# Antibody Fv designs against a bacterial sulfurtransferase TusA family protein

Target sequence: MSELPDAHVEWDAGRLGCGEVLVMLRSRMRRLAGGQVLKVTVRDLGAPEEMPAWCRMTRRRLLRADHPDYWIEQRQEP

Starting Fv, numbered sequentially along each chain: VH: QVQLQESGAELVRPGASVKLSCKASGYTSTSYDANWVKQRPGQGLEWIGNIDSDNGKTNYNQKFKDKATLTVDKSSNTAYIQLSSPTSEDSAVYYCTRLDFDFVYWGQGTTLTVSA VL: DIQLTQSPALMSASPGEKVTMTCSASSSVSFIYWYQQKPRSSPKPWIYLVDGLASGVPARFSGSGSGTSYSLTISSMEAEDAATYYCQQLSLTSSTFGGGTKLELK

Predicted starting complex, target first:
Amino acid sequence: MSELPDAHVEWDAGRLGCGEVLVMLRSRMRRLAGGQVLKVTVRDLGAPEEMPAWCRMTRRRLLRADHPDYWIEQRQEP
Amino acid sequence: QVQLQESGAELVRPGASVKLSCKASGYTSTSYDANWVKQRPGQGLEWIGNIDSDNGKTNYNQKFKDKATLTVDKSSNTAYIQLSSPTSEDSAVYYCTRLDFDFVYWGQGTTLTVSA
Amino acid sequence: DIQLTQSPALMSASPGEKVTMTCSASSSVSFIYWYQQKPRSSPKPWIYLVDGLASGVPARFSGSGSGTSYSLTISSMEAEDAATYYCQQLSLTSSTFGGGTKLELK
Repeated sequence: MSELPDAHVEWDAGRLGCGEVLVMLRSRMRRLAGGQVLKVTVRDLGAPEEMPAWCRMTRRRLLRADHPDYWIEQRQEP
Repeated sequence: QVQLQESGAELVRPGASVKLSCKASGYTSTSYDANWVKQRPGQGLEWIGNIDSDNGKTNYNQKFKDKATLTVDKSSNTAYIQLSSPTSEDSAVYYCTRLDFDFVYWGQGTTLTVSA
Repeated sequence: DIQLTQSPALMSASPGEKVTMTCSASSSVSFIYWYQQKPRSSPKPWIYLVDGLASGVPARFSGSGSGTSYSLTISSMEAEDAATYYCQQLSLTSSTFGGGTKLELK
């Protein structure tokens, strides 16, 4: 039973390491309006720890983490 | 957008506990990480610790764990630092900062002077 | 326990020169911020999350890096850029500032 969020944008990060993905993630997320969802595929084994930490640090909602896939909701900025 | 207003300059005697405040105003979230930073005259920046506004969880630089106590009042959007047993080494500017989304916002700083 | 080493500690540049300063971490980090501080003023946010320019920061500034090595670059020095620049790493449980790079106008 899967209740996957609808993604507005999908990004397959390919062979990028998690550190590289996190650097790029700011600019990728800024392209989204508040409430829009990015699905990103991060294959680096560090991602299960680093992706939730990034979302917590930046106060963006991690709707689902199902390695290697992550659904991140852009928060409405003031 | 976010403006952090810190409490006014303090002159205290050694040993007299002091509590500094940092109130956010403007269009801001009440879900944030508040941080405190110390800068002595002519010196660099030292991170003191942070606090999660949602659950009050704190993390401290080991250097400051017996000196500083961080709290928040979420209803007034205000963060606090209490400094115990101040000495001349505690004379500095204390900045509050707030990580909100991608941005780190800074207060104007509070000058603390510990007299002899 | 992550240490940040900024290099050089002190540098000078003439108007129009390209300026590059570095921030090296003792272990891999992903949240790097840069600040500009002028005398008797609070630090000003300058670069967010490695490469994002803060509001009002001139386009001649850029940030780059990953892992343990990060840089702030000014493509063409201007007099107003003379200041001390600090890097900061952030994690969920801790933060560290570099010792600063003082940039002087030559």

All structures and binding effects described here are computed predictions, not experimental measurements.

## Design 1

Given heavy-chain p.Asp102Trp, the model expects much weaker binding than for the starting Fv, which serves as the first reference. Asp102, in CDR-H3, lies against target Arg26 and forms salt bridges with target Arg30 and Arg60. With tryptophan there, the antibody cannot be placed reliably. A bulky, neutral ring is probably a poor substitute for a carboxylate among these arginines.

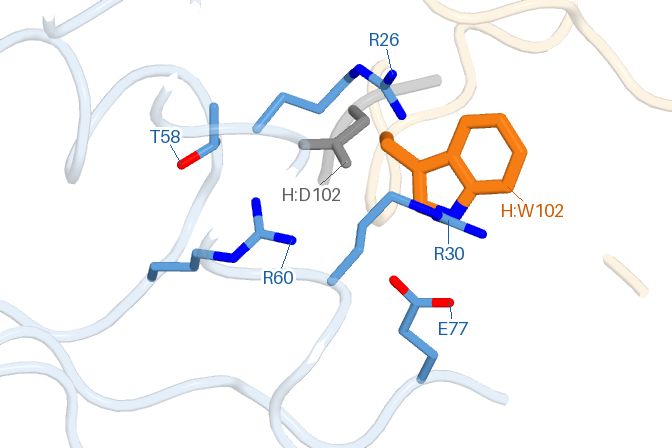
Heavy-chain p.Asp102Trp overlaid on the reference pose near target Arg26, Arg30 and Arg60, with the old side chain gray, the new one orange and target residues blue. Throughout, dashed lines are the polar contacts of just the one model drawn; the description keeps to bonds found in a majority of the models.

## Design 2

The predicted effect of heavy-chain p.Asp33Trp + p.Phe101Gly + p.Phe103Pro on binding, judged against the reference, is a reduction. In CDR-H1, Asp33 pairs with target Arg56 and Arg59. Tryptophan trades those salt bridges for a hydrogen bond to the Arg56 backbone and packing against target Met57 and Arg59.

In CDR-H3, Gly101 only skims the surface where phenylalanine rests on target Arg75 and Glu77, and Pro103 loses a faint contact with target Arg30. Heavy-chain Asp102 gains a salt bridge to target Arg26, apparently too little to compensate. No single edit can be blamed, and none is kept.

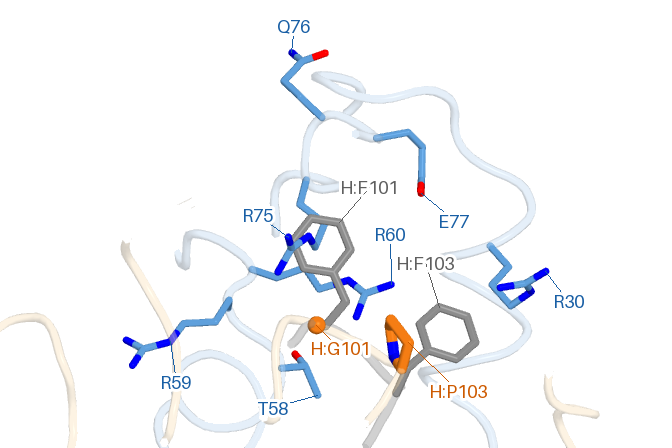
Heavy-chain p.Phe101Gly + p.Phe103Pro near target Arg30, Arg60, Arg75 and Glu77.

## Design 3

In this model, heavy-chain p.Ser29Phe + heavy-chain p.Tyr32Asp + light-chain p.Leu49Pro appears to leave the antibody far worse at binding the target. In the reference, CDR-H1 hydrogen-bonds to target Arg75 through Ser29 and to target Arg59 through the Tyr32 backbone, while Leu49 in CDR-L2 leans on target Arg26. The variant has no dependable pose. Phenylalanine removes a hydroxyl and proline may distort its loop, but the edits' effects cannot be separated.

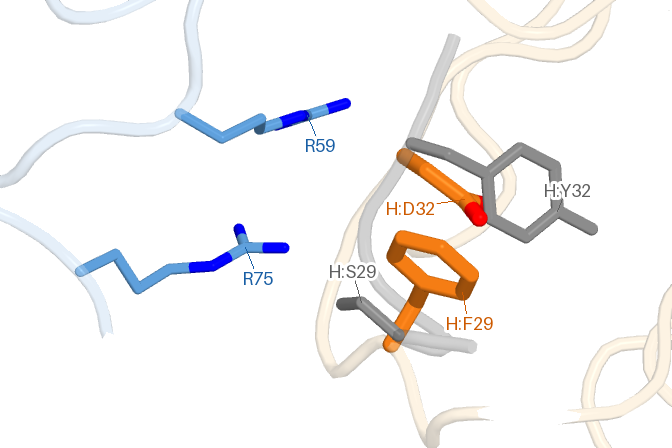
Heavy-chain p.Ser29Phe + p.Tyr32Asp overlaid on the reference pose beside target Arg59 and Arg75.

## Design 4

Given light-chain p.Val50Ser, the model expects greatly diminished binding. Val50, in CDR-L2, makes a hydrophobic contact with Val23 on a target helix, and the serine variant yields no trustworthy complex. A smaller, polar side chain probably covers this nonpolar spot poorly.

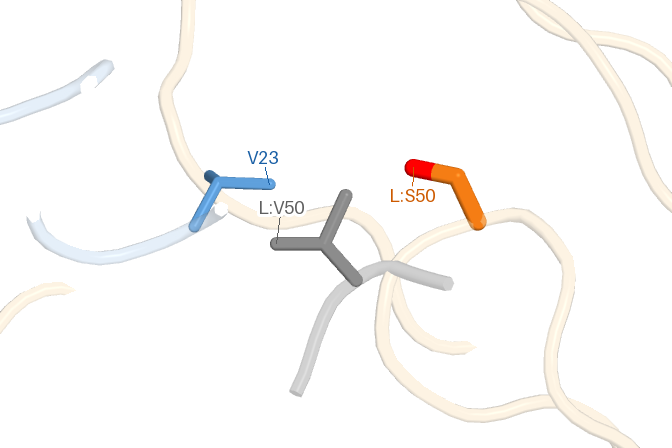
Light-chain p.Val50Ser beside target Val23.

## Design 5

The computed effect of light-chain p.Leu49Ile on binding, relative to the reference, is an improvement. Both side chains rest against target Arg26, and elsewhere heavy-chain Phe101 gains packing against target Pro78. Isoleucine branches closer to the backbone and may seat the antibody a little differently, though the unchanged local contact does not explain the gain. This design becomes the reference.

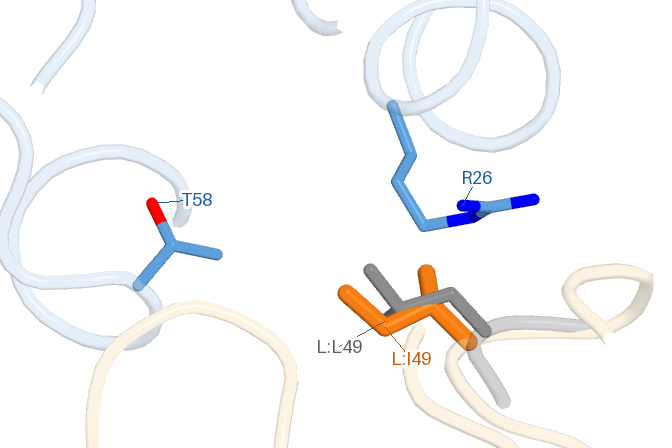
Light-chain p.Leu49Ile with target Arg26 and Thr58.

## Design 6

In this model, heavy-chain p.Asp33Glu appears to make the antibody a much poorer binder. Aspartate bridges target Arg56 and Arg59, whereas the glutamate variant finds no convincing placement. The charge is the same, so the extra methylene plausibly moves the carboxylate out of position. Size alone is an unlikely explanation, since design 2 retains a pose with tryptophan here, albeit alongside other edits.

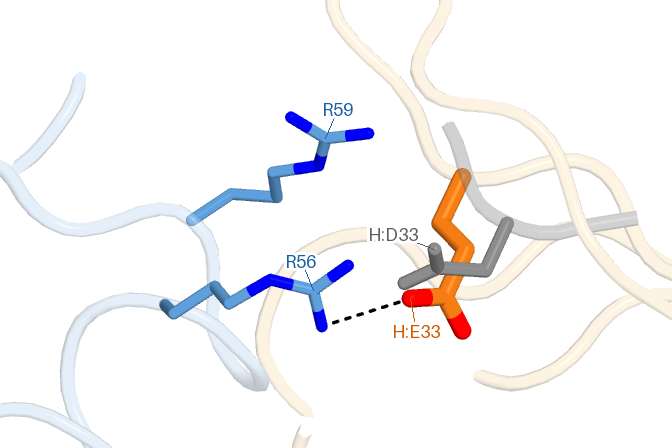
Heavy-chain p.Asp33Glu with target Arg56 and Arg59.

## Design 7

Given heavy-chain p.Phe103Tyr, the model expects improved binding. In the current reference, this CDR-H3 ring lies against target Glu77 and Pro78. Tyrosine preserves that packing and adds a hydrogen bond to Glu77. The likely benefit is that its hydroxyl finds a polar partner without disturbing the ring's fit. The edit joins light-chain Ile49 in the reference.

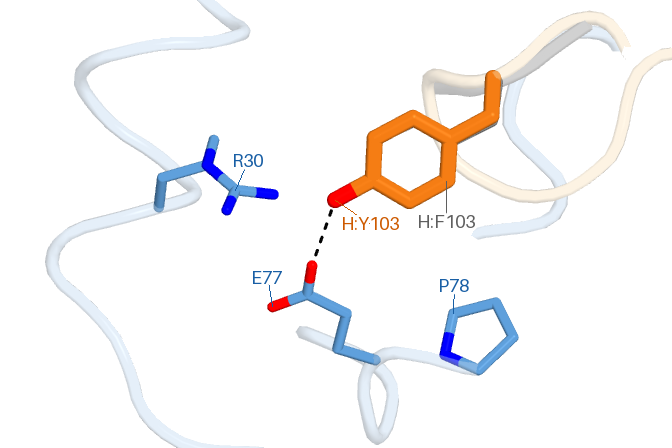
Heavy-chain p.Phe103Tyr with target Arg30, Glu77 and Pro78.

## Design 8

The predicted effect of heavy-chain p.Asp102Thr on binding is a large reduction from the reference. Threonine cannot reproduce aspartate's salt bridges to target Arg30 and Arg60, and the pose becomes uncertain. Both a small and a large neutral residue fare badly here, which points to lost charge more than crowding.

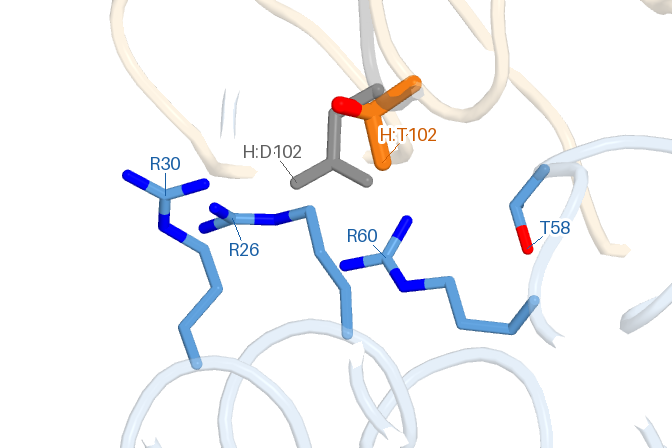
Heavy-chain p.Asp102Thr overlaid on the reference pose among target Arg26, Arg30, Thr58 and Arg60.

## Design 9

In this model, heavy-chain p.Ser31Pro appears to leave the antibody far less able to bind. In the reference, Ser31 of CDR-H1 hydrogen-bonds to target Arg59 through both backbone and side chain, while proline only grazes that arginine. Beyond the loss of those bonds, proline's ring restricts the backbone and may unsettle the loop that also carries heavy-chain Tyr32 and Asp33.

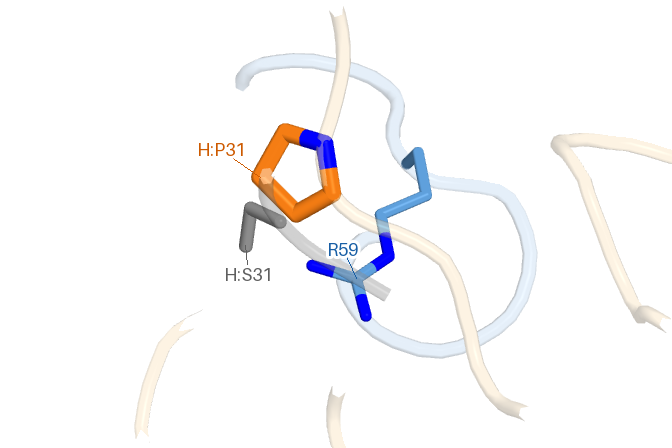
Heavy-chain p.Ser31Pro beside target Arg59.

## Design 10

Given heavy-chain p.Asp100Trp + heavy-chain p.Asp102Gln + light-chain p.Gly52Trp, the model expects sharply diminished binding. The CDR-H3 edits remove the acids that pair with target Arg75 (Asp100) and with target Arg30 and Arg60 (Asp102). The CDR-L2 edit puts a large ring where glycine just brushes target Arg26. No reliable complex emerges. This agrees with a need for charge at heavy-chain position 102, without isolating any edit.

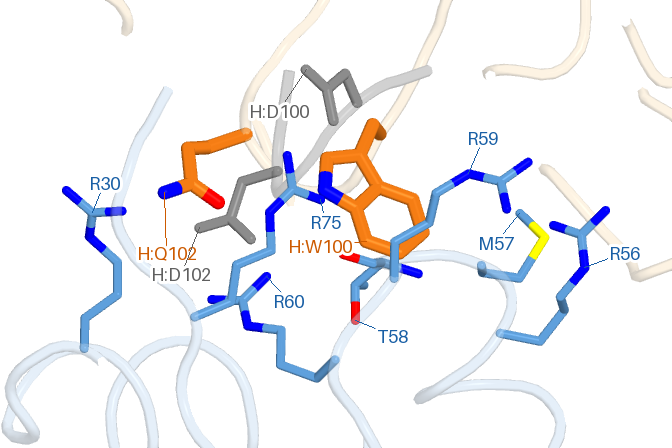
Heavy-chain p.Asp100Trp + p.Asp102Gln overlaid on the reference pose near target Arg30, Arg60 and Arg75.

## Design 11

The modelled effect of light-chain p.Ser91Gln on binding, judged against the reference, is about neutral. Either residue at this CDR-L3 position makes only marginal contact with target Met57, so the longer amide seems to find nothing useful. The reference keeps serine.

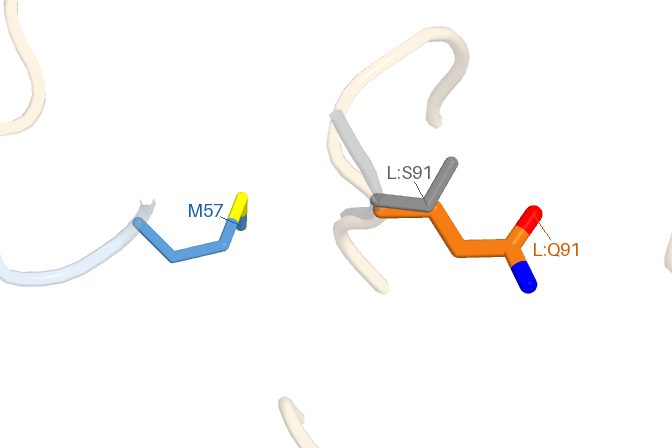
Light-chain p.Ser91Gln beside target Met57.

## Design 12

In this model, heavy-chain p.Ser31Lys + p.Ala34Ser + p.Phe101Tyr appears to leave the antibody better at binding the target. In CDR-H3, Tyr101 retains phenylalanine's packing against target Arg60, Gln74, Arg75, Glu77 and Pro78, and adds hydrogen bonds to Arg60 and Gln74. In CDR-H1, Lys31 lies along target Arg59 in place of serine's hydrogen bonds, and position 34 has no persistent target contact before or after. Elsewhere, heavy-chain Asp100 gains packing with target Pro78, while heavy-chain Leu99 loses its packing with target Met57.

The tyrosine hydroxyl is a plausible contributor, but the gain belongs to the three edits together, and all enter the reference. Ser31's hydrogen bonds seem dispensable in this setting, which supports backbone restriction as the problem in design 9.

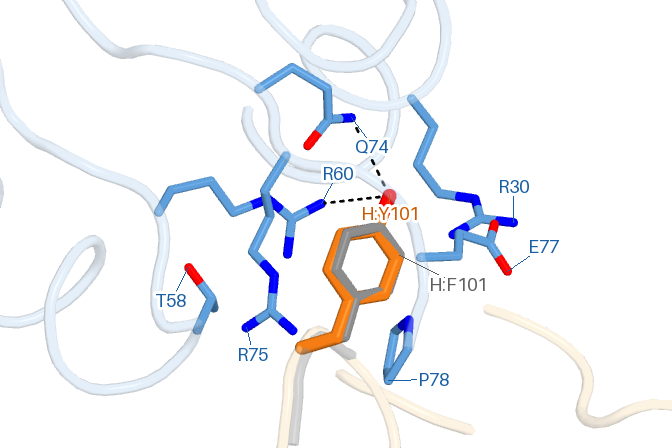
Heavy-chain p.Phe101Tyr among target Arg60, Gln74, Arg75, Glu77 and Pro78.

## Design 13

Given heavy-chain p.Tyr101Gln, the model expects much weaker binding. Glutamine still lies against target Arg75 and hydrogen-bonds to the backbone of target Gln76, but gives up the rest of tyrosine's contacts. Its heavy-chain neighbours also suffer: Asp100 and Tyr103 lose their packing with target Pro78, and Asp102 loses a salt bridge to target Arg26. The ring probably both covers this patch and organizes CDR-H3, which a flexible amide is ill suited to do.

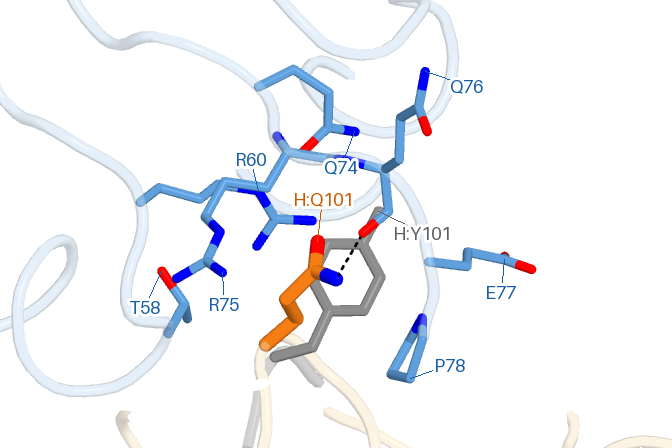
Heavy-chain p.Tyr101Gln with target Arg60, Gln74, Arg75, Gln76 and Pro78.

## Design 14

The predicted effect of heavy-chain p.Asp100Thr + heavy-chain p.Tyr101Val + light-chain p.Tyr48Pro on binding is a steep drop from the reference. The edits remove the acid facing target Arg75, shrink the ring that reaches target Arg60 and Gln74, and put proline at a framework position in slight contact with target Arg26. The model cannot settle on a pose. Lost CDR-H3 contacts, a disturbed framework or both could be responsible.

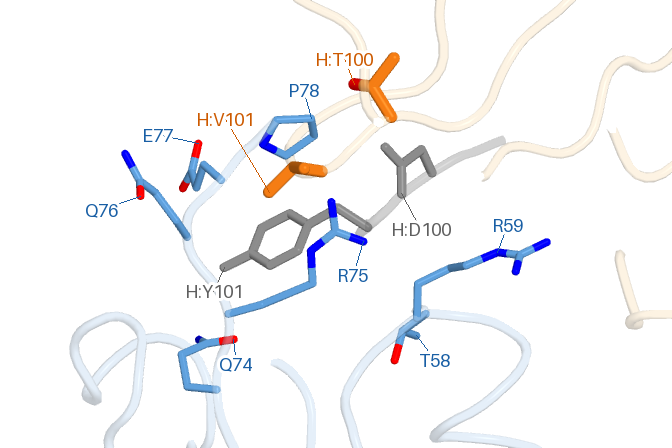
Heavy-chain p.Asp100Thr + p.Tyr101Val overlaid on the reference pose near target Gln74, Arg75, Glu77 and Pro78.

## Design 15

In this model, heavy-chain p.Tyr103Ile + light-chain p.Ile49Gln + light-chain p.Ser91Tyr appears to leave the antibody much worse at binding. In the reference, Tyr103 hydrogen-bonds to target Arg30 and Glu77 and rests on target Glu77 and Pro78. Light-chain Ile49 lies against target Arg26, and light-chain Ser91 scarcely reaches target Met57. The variant has no credible placement, so the effects of the lost tyrosine, the polar glutamine and the added CDR-L3 bulk remain unresolved. The reference stands.

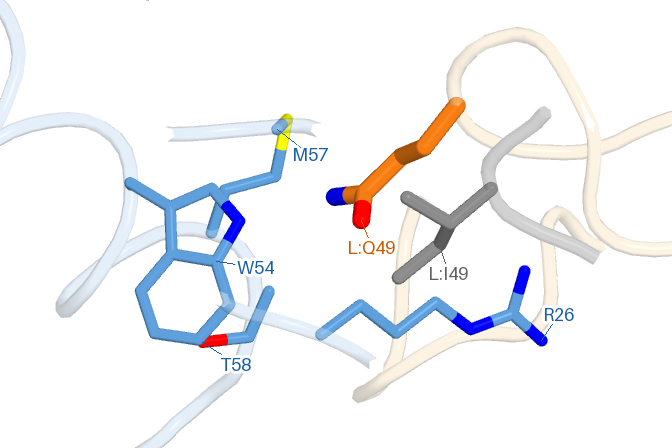
Light-chain p.Ile49Gln with target Arg26, Trp54, Met57 and Thr58.

## The final design

Design 12 is the best overall, with a confidently modelled interface and predicted binding far better than that of the starting Fv. It carries light-chain p.Leu49Ile and heavy-chain p.Ser31Lys + p.Ala34Ser + p.Phe101Tyr + p.Phe103Tyr.

Final sequence: VH: QVQLQESGAELVRPGASVKLSCKASGYTSTKYDSNWVKQRPGQGLEWIGNIDSDNGKTNYNQKFKDKATLTVDKSSNTAYIQLSSPTSEDSAVYYCTRLDYDYVYWGQGTTLTVSA VL: DIQLTQSPALMSASPGEKVTMTCSASSSVSFIYWYQQKPRSSPKPWIYIVDGLASGVPARFSGSGSGTSYSLTISSMEAEDAATYYCQQLSLTSSTFGGGTKLELK

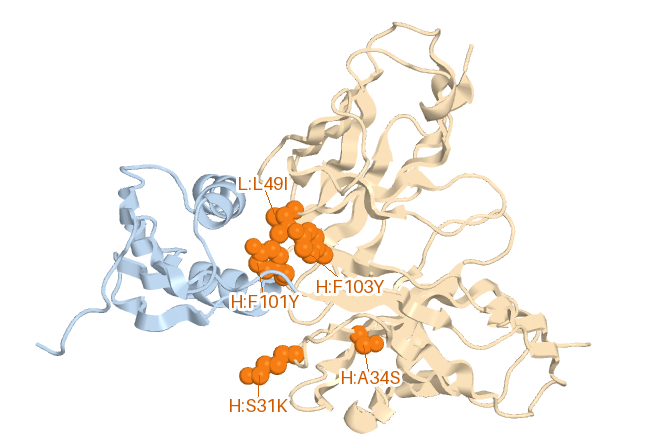
The whole final complex, with the target pale blue, the antibody pale orange and side chains that differ from the start as orange spheres.

## What this target wants from a binder

The predictions favor aspartates facing the target's arginines. Heavy-chain Asp102 pairs with target Arg26, Arg30 and Arg60, and heavy-chain Asp33 and Asp52 with target Arg56 and Arg59. Heavy-chain Asp100 meets target Arg75, and light-chain Asp51 meets target Arg26. The evidence is strongest for Asp33 and Asp102, each of which is edited alone.

They also favor aromatic rings that can hydrogen-bond: tyrosines at heavy-chain positions 101 and 103, against the target's C-terminal stretch. On the light chain, nonpolar side chains suit the target's helices, with Ile49 against target Arg26 and Val50 against target Val23. Light-chain Phe31 and Leu92, both unedited, cover the area around target Met57.

The predictions argue against neutralizing heavy-chain Asp102, lengthening heavy-chain Asp33, removing the ring at heavy-chain position 101, or putting a small polar residue at light-chain position 50. Every design that introduces proline is also predicted to bind less well, though only heavy-chain position 31 tests it alone. The favored approach is to preserve the charge pairs and packing, then add hydrogen bonds from rings that already fit.